Designing a nanobody against GroES

How does an antibody loop hold on to a surface made largely of strands and short side chains? That was the problem posed by this site on the co-chaperonin GroES from a Planctomycetota bacterium. Its valines and alanines offered only modest nonpolar patches, mixed with glutamines and charged residues. Any polar group buried against it, whether side chain or backbone, would need a partner to make up for the water it lost.

The GroES sequence: MAKTAKIAFTPIEDRVLVQPVAAETVSASGIVLPDSAQEAPNRGQVVAAGPGRRNKDGSRAEMPVAVGDEVIYGPYAGAKVELNGVEYKILRADEILAKLG

The starting nanobody, 119 residues long: QVQLVESGGGLVQAGGSLRLSCAASGSISDFNVMGWYRQAPGKQRELVAAINYQGQTGYADSVKGRFTISRDNAKNTVYLQMNSLKPGDTAVYYCNLFQHLRKGGKHYWGQGTQVTVSS

Modelled complex:
């Protein structure tokens, strides 16, 4: 890790940068989950968010999520983005299914 | 590996202010999110405010306009200025760091600092 190397990443419009949180593949009982459970929505934390889509009056539409929110999104939603060796997801706001908490 | 030390909690009357601080040390990446969560007795822990390394912030609706999060990246320290405090803000406040790792992120937690708002 280089202390001087930093990457600024600011999503545009309604885009959201999410860092996936490691999902458990084993149930609380220790049983390996079936294949259908492997299609469960992914979970991650919002690490950066765009300013929102620009309205006609020059203002920004309110984003439904903000930095720090933990969210659920579909297993095929968004695009993978690698920044300085770290994998993220970039999503449209409408690809987020829920906020946790 | 990562240690978080909170300070600044205490007892304050409604309408008053407090400023929380949290210093992070250890193996900290340059791309992280720091923040504050709180937990009142009998309630689930909830996000209060978060700030990423570039200074972009997020707030819970219940604290917008009253609380301000900031950070000093050189010190790996996050601050929460809490104004117009209400009895409903009474909780243990936990510092959090979410460190972005190659294949997923990890949360680190402080020990908590008590904030009590009397009416």
């Amino acid at each position: 890790m280089a202390k001087t190397a930093k990457i600024a990443f600011t999503p545009i419009e309604d885009r959201v940068l999410v860092q996936p949180v490691a999902a458990e593949t084993v149930s609380a009982s220790g049983i390996v989950l079936p294949d259908s459970a492997q299609e469960a929505p992914n979970r991650g934390q919002v690490v950066a968010a765009g300013p929102g889509r620009r309205n006609k009056d020059g203002s920004r539409a309110e984003m439904p999520v903000a930095v720090g929110d933990e969210v659920i999104y579909g297993p095929y939603a968004g695009a993978k983005v690698e920044l300085n060796g770290v994998e993220y997801k970039i999503l449209r706001a409408d690809e987020i299914l829920a906020k946790l908490g | 590996q990562v240690q978080l030390v909170e300070s600044g909690g205490g007892l304050v009357q409604a309408g008053g202010s407090l400023r929380l601080s949290c210093a992070a040390s250890g193996s900290i990446s340059d791309f992280n999110v720091m923040g504050w969560y709180r937990q009142a007795p009998g309630k689930q822990r909830e996000l209060v405010a978060a700030i990423n390394y570039q200074g972009q912030t997020g707030y819970a609706d219940s604290v917008k306009g009253r609380f301000t999060i900031s950070r000093d990246n050189a010190k790996n320290t996050v601050y929460l200025q809490m104004n117009s405090l209400k009895p409903g803000d009474t909780a243990v406040y936990y510092c959090n760091l979410f460190q972005h790792l190659r294949k997923g992120g990890k949360h680190y937690w402080g020990q908590g600092t008590q904030v009590t708002v009397s009416s």

Every structure and binding outcome here was computed, and none was measured. Residues are numbered sequentially along each chain, without an antibody numbering scheme. A script chose the swaps, all in the nanobody, and each mutant was built on and compared with the incumbent, the best design up to that point.

1. H100Q, in CDR3, was predicted to be very harmful. The histidine had rested against target V86, and with glutamine the nanobody could not be placed reliably on GroES. A flexible amide may have been a poor substitute for a ring at this nonpolar contact.

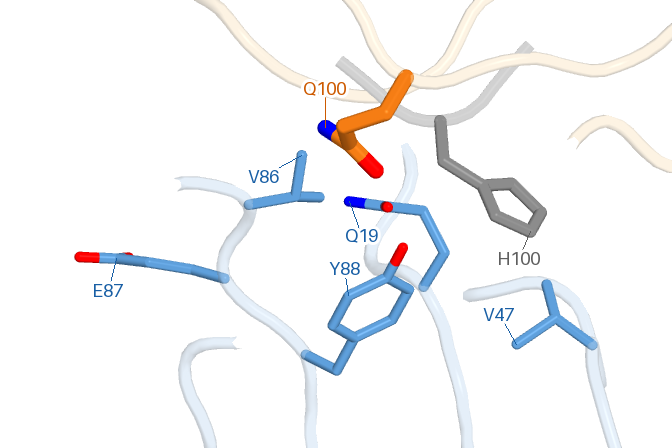
H100Q laid onto the incumbent's pose near target V86 and Y88, with the old side chain gray, the new one orange and target residues blue. Only one of the repeated predictions is pictured each time, with dashes for its possible hydrogen bonds; the discussion ignores those that don't recur across predictions.

2. D30S/V33T/F98Y also came out as very harmful in the prediction, leaving no trustworthy complex. In CDR1, D30 had touched target K6, and V33 had met target V47 and V67. In CDR3, F98 had lain across target Q19, V21, Q45 and V47. Adding hydroxyls beside those valines could have buried unpaired polar groups, but no swap could be blamed individually.

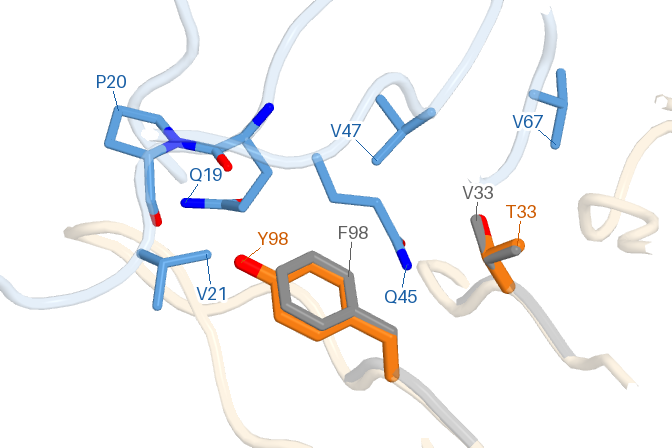
F98Y and V33T on the incumbent's pose, with target Q19, V21, Q45, V47 and V67.

3. For D30W, the prediction was severe harm and an uncertain binding position. Tryptophan replaced a small acid beside target K6 with a large neutral ring, so lost charge attraction and added bulk were both plausible causes.

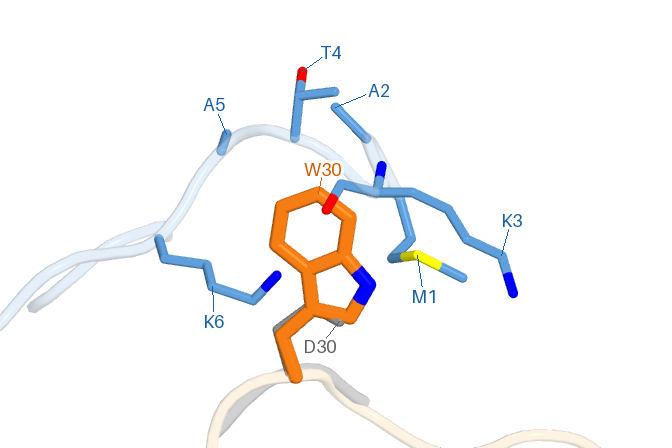
D30W overlaid on the incumbent's pose beside target residues M1 through K6.

4. Q54D, in CDR2, was predicted to be helpful and became the incumbent. Glutamine had contacted target A8 and hydrogen-bonded to the backbone of target F9, whereas the shorter aspartate only grazed F9. The nanobody's F98 also lost contact with target V47. These losses did not explain the gain.

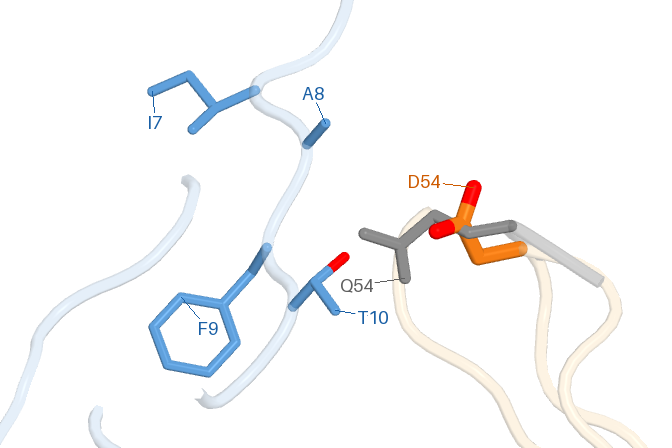
Q54D beside target I7, A8, F9 and T10.

5. N52V/Y53F/G58Y, all in CDR2, was judged very harmful by the prediction, which found no dependable arrangement. N52 had hydrogen-bonded to the backbone of target V47, a job that valine's side chain cannot do. Y53 had only brushed target K6, and G58 target A66 and V67. The missing amide was one suspect, and crowding by the new tyrosine another.

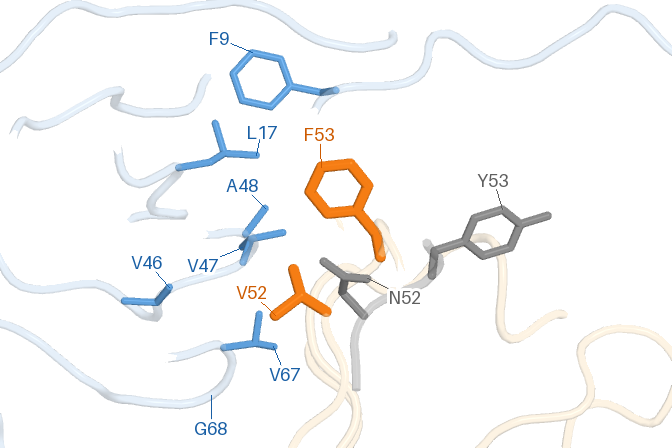
Y53F and N52V on the incumbent's pose, with target V47, A48 and V67.

6. Q56V/F98L/G105V was expected to be very harmful too. In CDR2, Q56 had bonded to the backbone of target A49 and leaned on A49 and V67. F98 had covered target Q19, V21 and Q45, while G105 in CDR3 had paired its backbone with target P20 and A22. The modelled complex became unreliable, perhaps because a branched valine disturbed that close pairing, although the other swaps could have contributed.

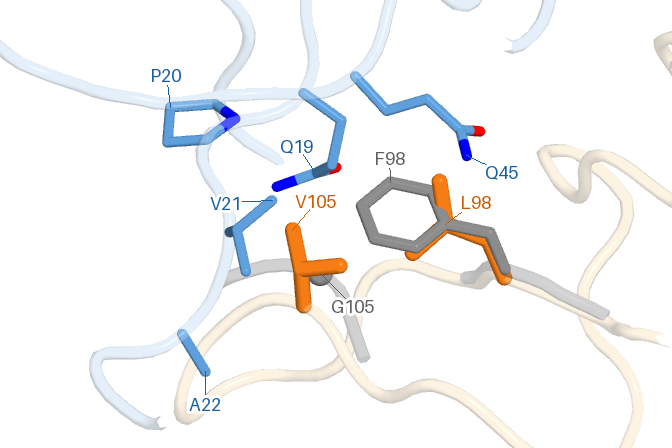
G105V and F98L overlaid on the incumbent's pose near target Q19 through A22 and Q45.

7. With D54E/T57P/H107R, the predicted effect was again very harmful, and the binding geometry was unresolved. The old contacts had all been faint: D54 with target F9, T57 in CDR2 with target V67, and H107 in CDR3 with target Q45 and E70. They explained little, though proline might have distorted CDR2 by removing a backbone NH.

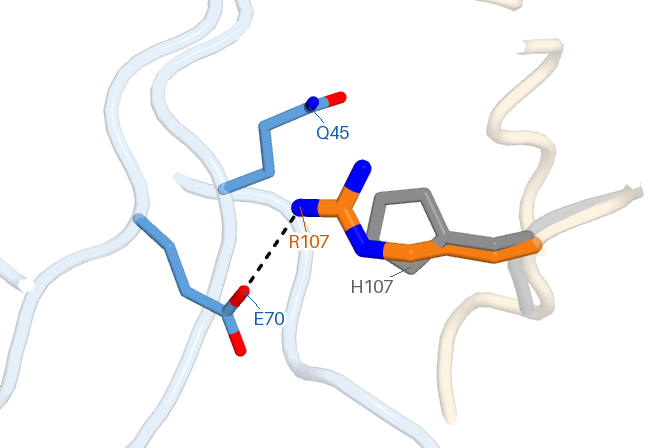
H107R with target Q45 and E70.

8. V33T/F98Y/L101G was predicted to do great harm, with no credible placement on the target. L101, in CDR3, had made no lasting contact. The other swaps repeated part of mutant 2, again putting hydroxyls where V33 met target V47 and V67 and where F98 met target Q19, V21 and Q45. The repeat cast suspicion on that pair without separating its members.

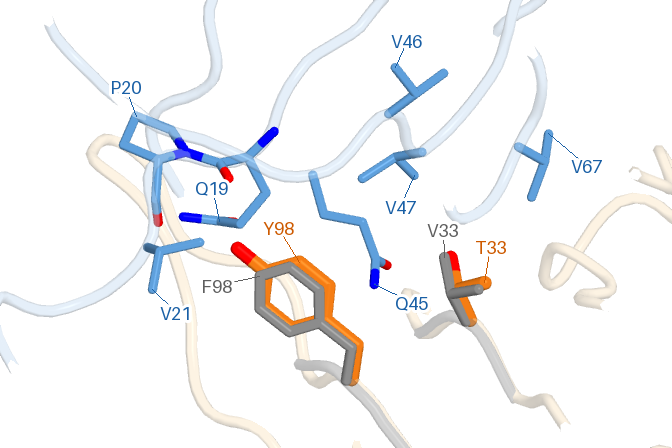
F98Y and V33T laid onto the incumbent's pose near target V21, Q45, V47 and V67.

9. H100P was predicted to be harmless but no improvement, so the incumbent stayed. Proline traded histidine's contact with target V86 for target Q19 and Y88, and the backbones of nanobody L101 and G105 gained hydrogen bonds to Q19. Meanwhile, nanobody D30 lost a salt bridge to target K6, possibly offsetting those gains. Since proline was tolerated and glutamine was not, a compact ring or the loop's shape may have mattered more than histidine itself.

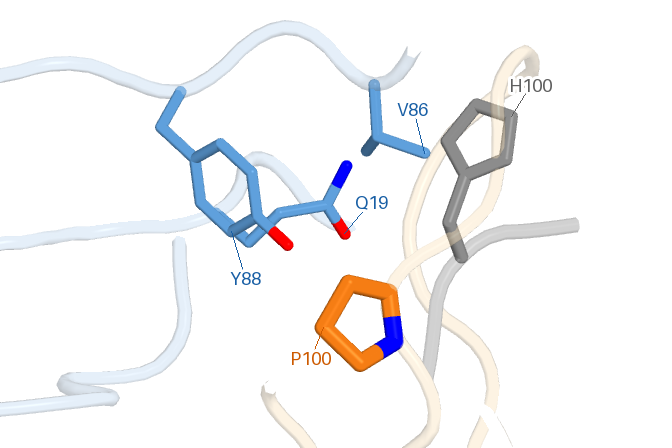
H100P among target Q19, V86 and Y88.

10. G104M, in CDR3, drew a prediction of severe harm. Glycine had skimmed target Q19, P20, V21 and A22, and with methionine no convincing complex emerged. A long nonpolar side chain may have suited this stretch poorly, but such light contacts did not establish why.

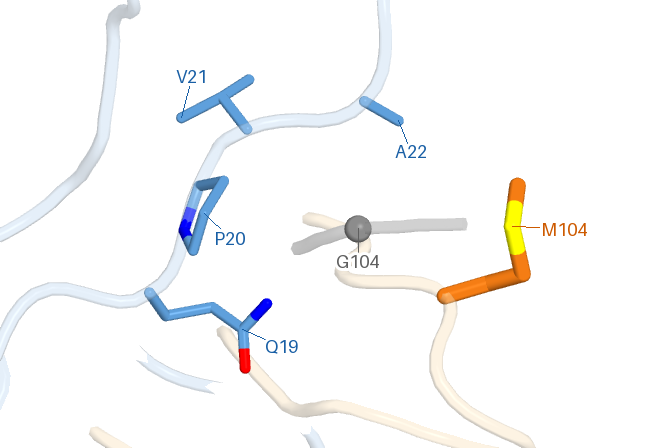
G104M on the incumbent's pose alongside target Q19, P20, V21 and A22.

11. N52D/Y53K/G58L was computed to be very harmful, leaving the nanobody's position in doubt. Aspartate kept the size of N52 but lacked its side-chain donor, which may have ended the bond to the backbone of target V47. The mutant also brought a positive charge near target K6 and bulk near target A66 and V67, so the causes remained entangled.

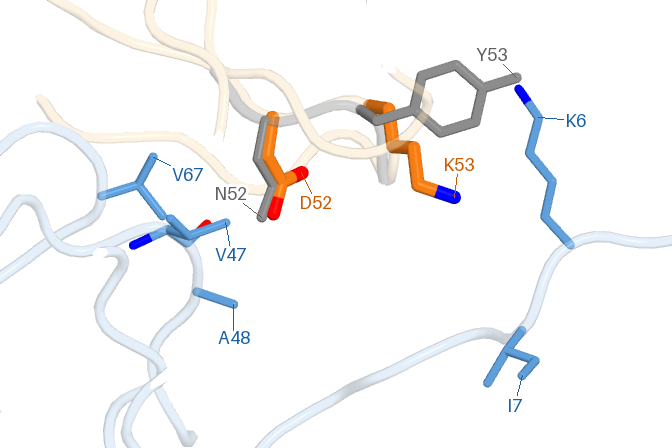
N52D and Y53K overlaid on the incumbent's pose, with target K6, V47 and V67.

12. H100P/L101G/G104E was predicted to be helpful and took over as incumbent. P100 lay against target Y88, where histidine had met V86. The backbones of G101 and G105 bonded to target Q19, and E104 settled against target P20 and A22, which glycine had merely skimmed. Nanobody R102 gained backbone pairing with target E87 and F98 regained target V47, while F31 lost target L83. Proline alone had been neutral, so the benefit apparently needed at least one of its companions, perhaps to fit CDR3 more closely to the target. Position 104 evidently had room for a side chain in this setting.

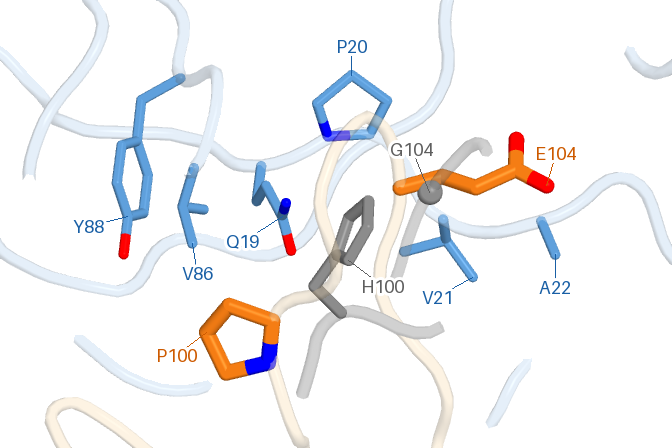
G104E and H100P with target Q19, P20, A22, V86 and Y88.

13. The prediction rated N52R/P100L/G105L very harmful and gave no reliable interface. N52 had bonded to the backbone of target V47 and touched V67, P100 had met target Y88, and G105 had bonded to target Q19, P20 and A22. Larger side chains at any of these close contacts could have pushed the chains apart.

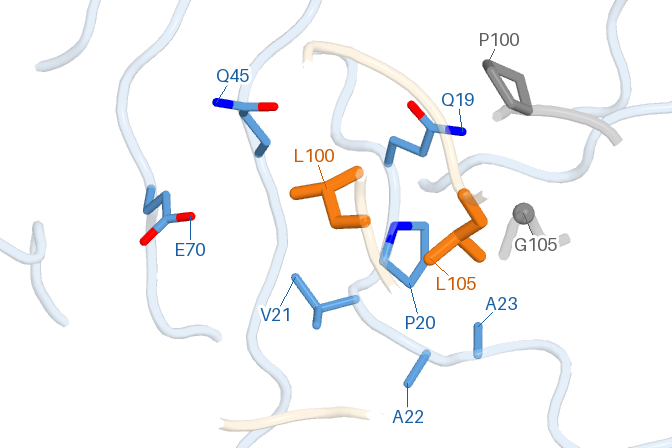
G105L and P100L with target Q19 through A23, Q45 and E70.

14. V33I/Y53D/G105A was predicted to be harmful, though less drastically. I33 kept the contacts with target V47 and V67, and D53 turned a glancing contact with target K6 into a salt bridge. A105, however, touched target Q19 without glycine's hydrogen bonds to Q19, P20 and A22. Nanobody R102 lost its pairing with target E87, F31 lost target Y88, and Q56 exchanged target V67 for A48. The weakened backbone network probably outweighed the new salt bridge, hinting that even a methyl group was too much at position 105.

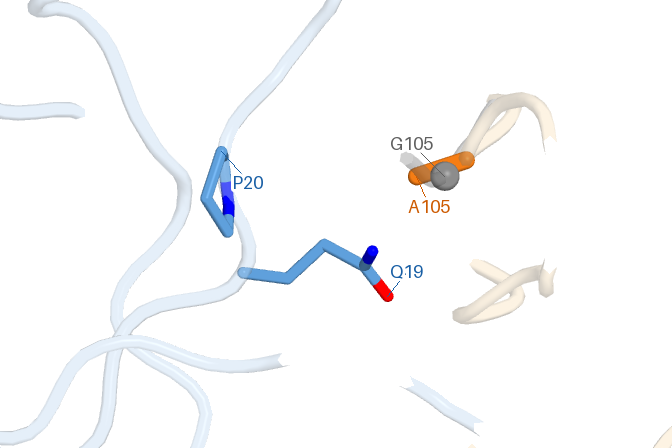
G105A next to target Q19 and P20.

15. Q99N, in CDR3, looked harmless in the prediction but did not displace the incumbent. Shortening the amide side chain removed a marginal contact with target Q19, while nanobody F31 regained target L83. Position 99 seemed to contribute little directly.

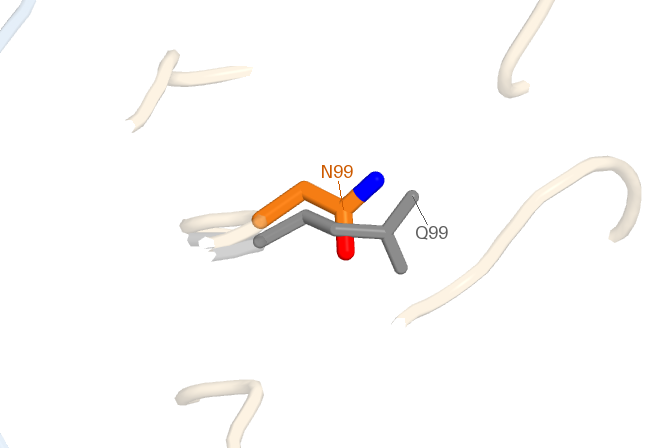
Q99N, with no target residue close enough to be drawn.

16. Severe harm was predicted for D30K, whose placement on GroES was uncertain. Although D30 only brushed target K6 in this incumbent, lysine would have set like charges near each other. Together with D30W, this suggested a preference for a small or acidic residue here.

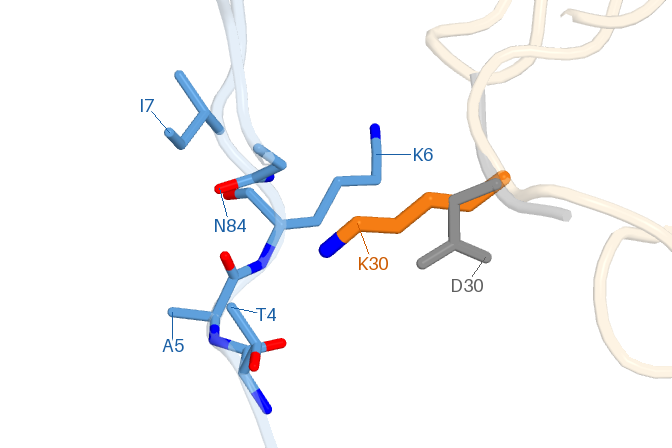
D30K laid onto the incumbent's pose near target T4, A5, K6, I7 and N84.

17. N52I/P100M/R102T was likewise expected to be very harmful, yielding no dependable model. Isoleucine could not replace the side-chain bond from N52 to target V47, and methionine lacked the rigidity of P100 beside target Y88. Threonine, which favors a different range of backbone angles, might also have upset the pairing of R102 with target E87. Their separate effects were unknown.

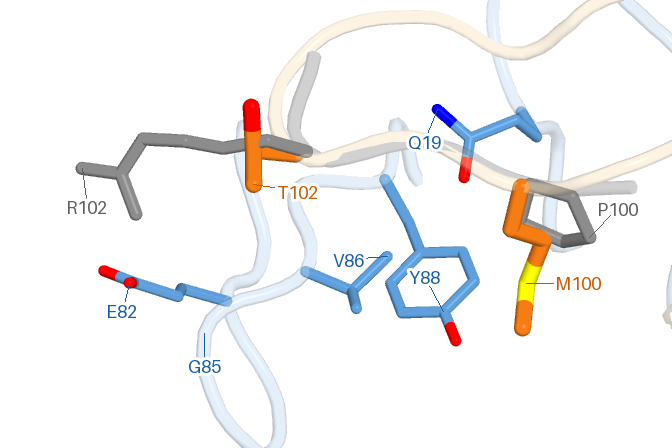
P100M and R102T with target Q19, V86 and Y88.

18. F31G/Q56M/H107K was predicted to be helpful and became the incumbent. In CDR1, G31 gave up phenylalanine's contacts with target L17, V47 and Y88. M56 lost the hydrogen bond to target A49 but covered A48 as well as A49 and V67, a nonpolar patch suited to methionine. K107 kept histidine's hydrogen bond to target Q45, reached target V21 and formed a salt bridge with target E70. Nanobody L47, in the framework, gained contact with target D69, and D54 with target A8. The new contacts plausibly outweighed the losses, but no swap was tested alone.

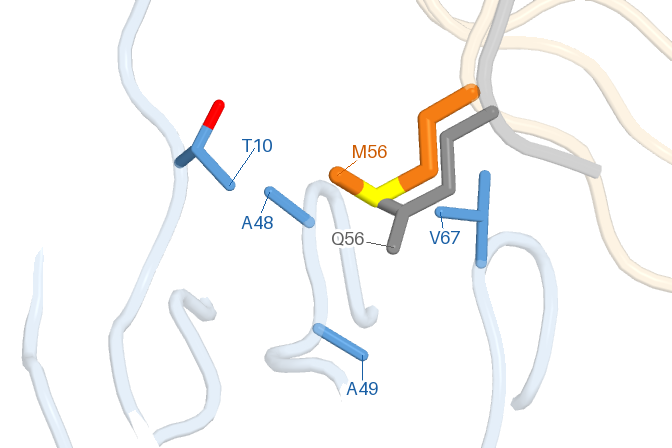
Q56M with target T10, A48, A49 and V67.

Mutant 18 was the best design overall, with a confidently modelled interface and a predicted ranking far above the start. It carried Q54D, H100P/L101G/G104E and F31G/Q56M/H107K.

Its sequence: QVQLVESGGGLVQAGGSLRLSCAASGSISDGNVMGWYRQAPGKQRELVAAINYDGMTGYADSVKGRFTISRDNAKNTVYLQMNSLKPGDTAVYYCNLFQPGRKEGKKYWGQGTQVTVSS

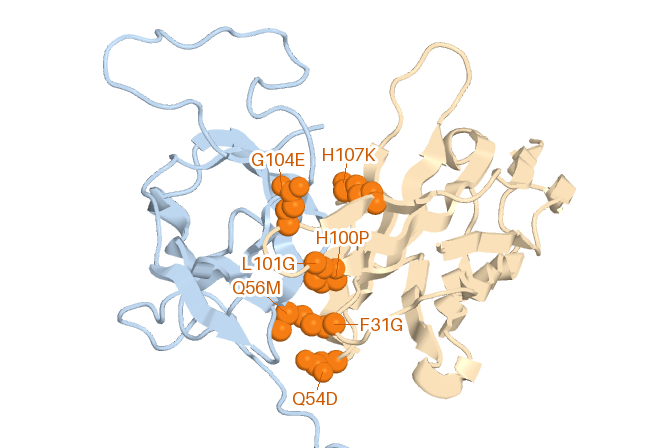
The final complex, with GroES pale blue, the nanobody pale orange and side chains that differ from the start as orange spheres.

What did this target want from a binder? The predictions favored a CDR3 that lay close enough to bond through its backbone: G101 and G105 to target Q19, G105 to target P20 and A22, and R102 to target E87. Around that network, the preferred design had a rigid P100 against target Y88, E104 along target P20 and A22, and a positive K107 reaching target E70.

The predictions also favored nonpolar cover for the target's valines and alanines, supplied by V33 on V47, F98 on V21 and V47, and A50 and M56 on V67, with M56 extending over A48 and A49. On the polar side, they supported keeping the nanobody's N52 amide against the backbone of target V47 and using aspartate at positions 30 and 54. The aromatic ring at position 31 was dispensable in the final combination.

The clearest swaps to avoid, each predicted to be very harmful alone, were D30W, D30K, H100Q and G104M. Replacing N52, adding a side chain at 105, or adding hydroxyls at both 33 and 98 was also disfavored, though that evidence came only from mutants with several swaps.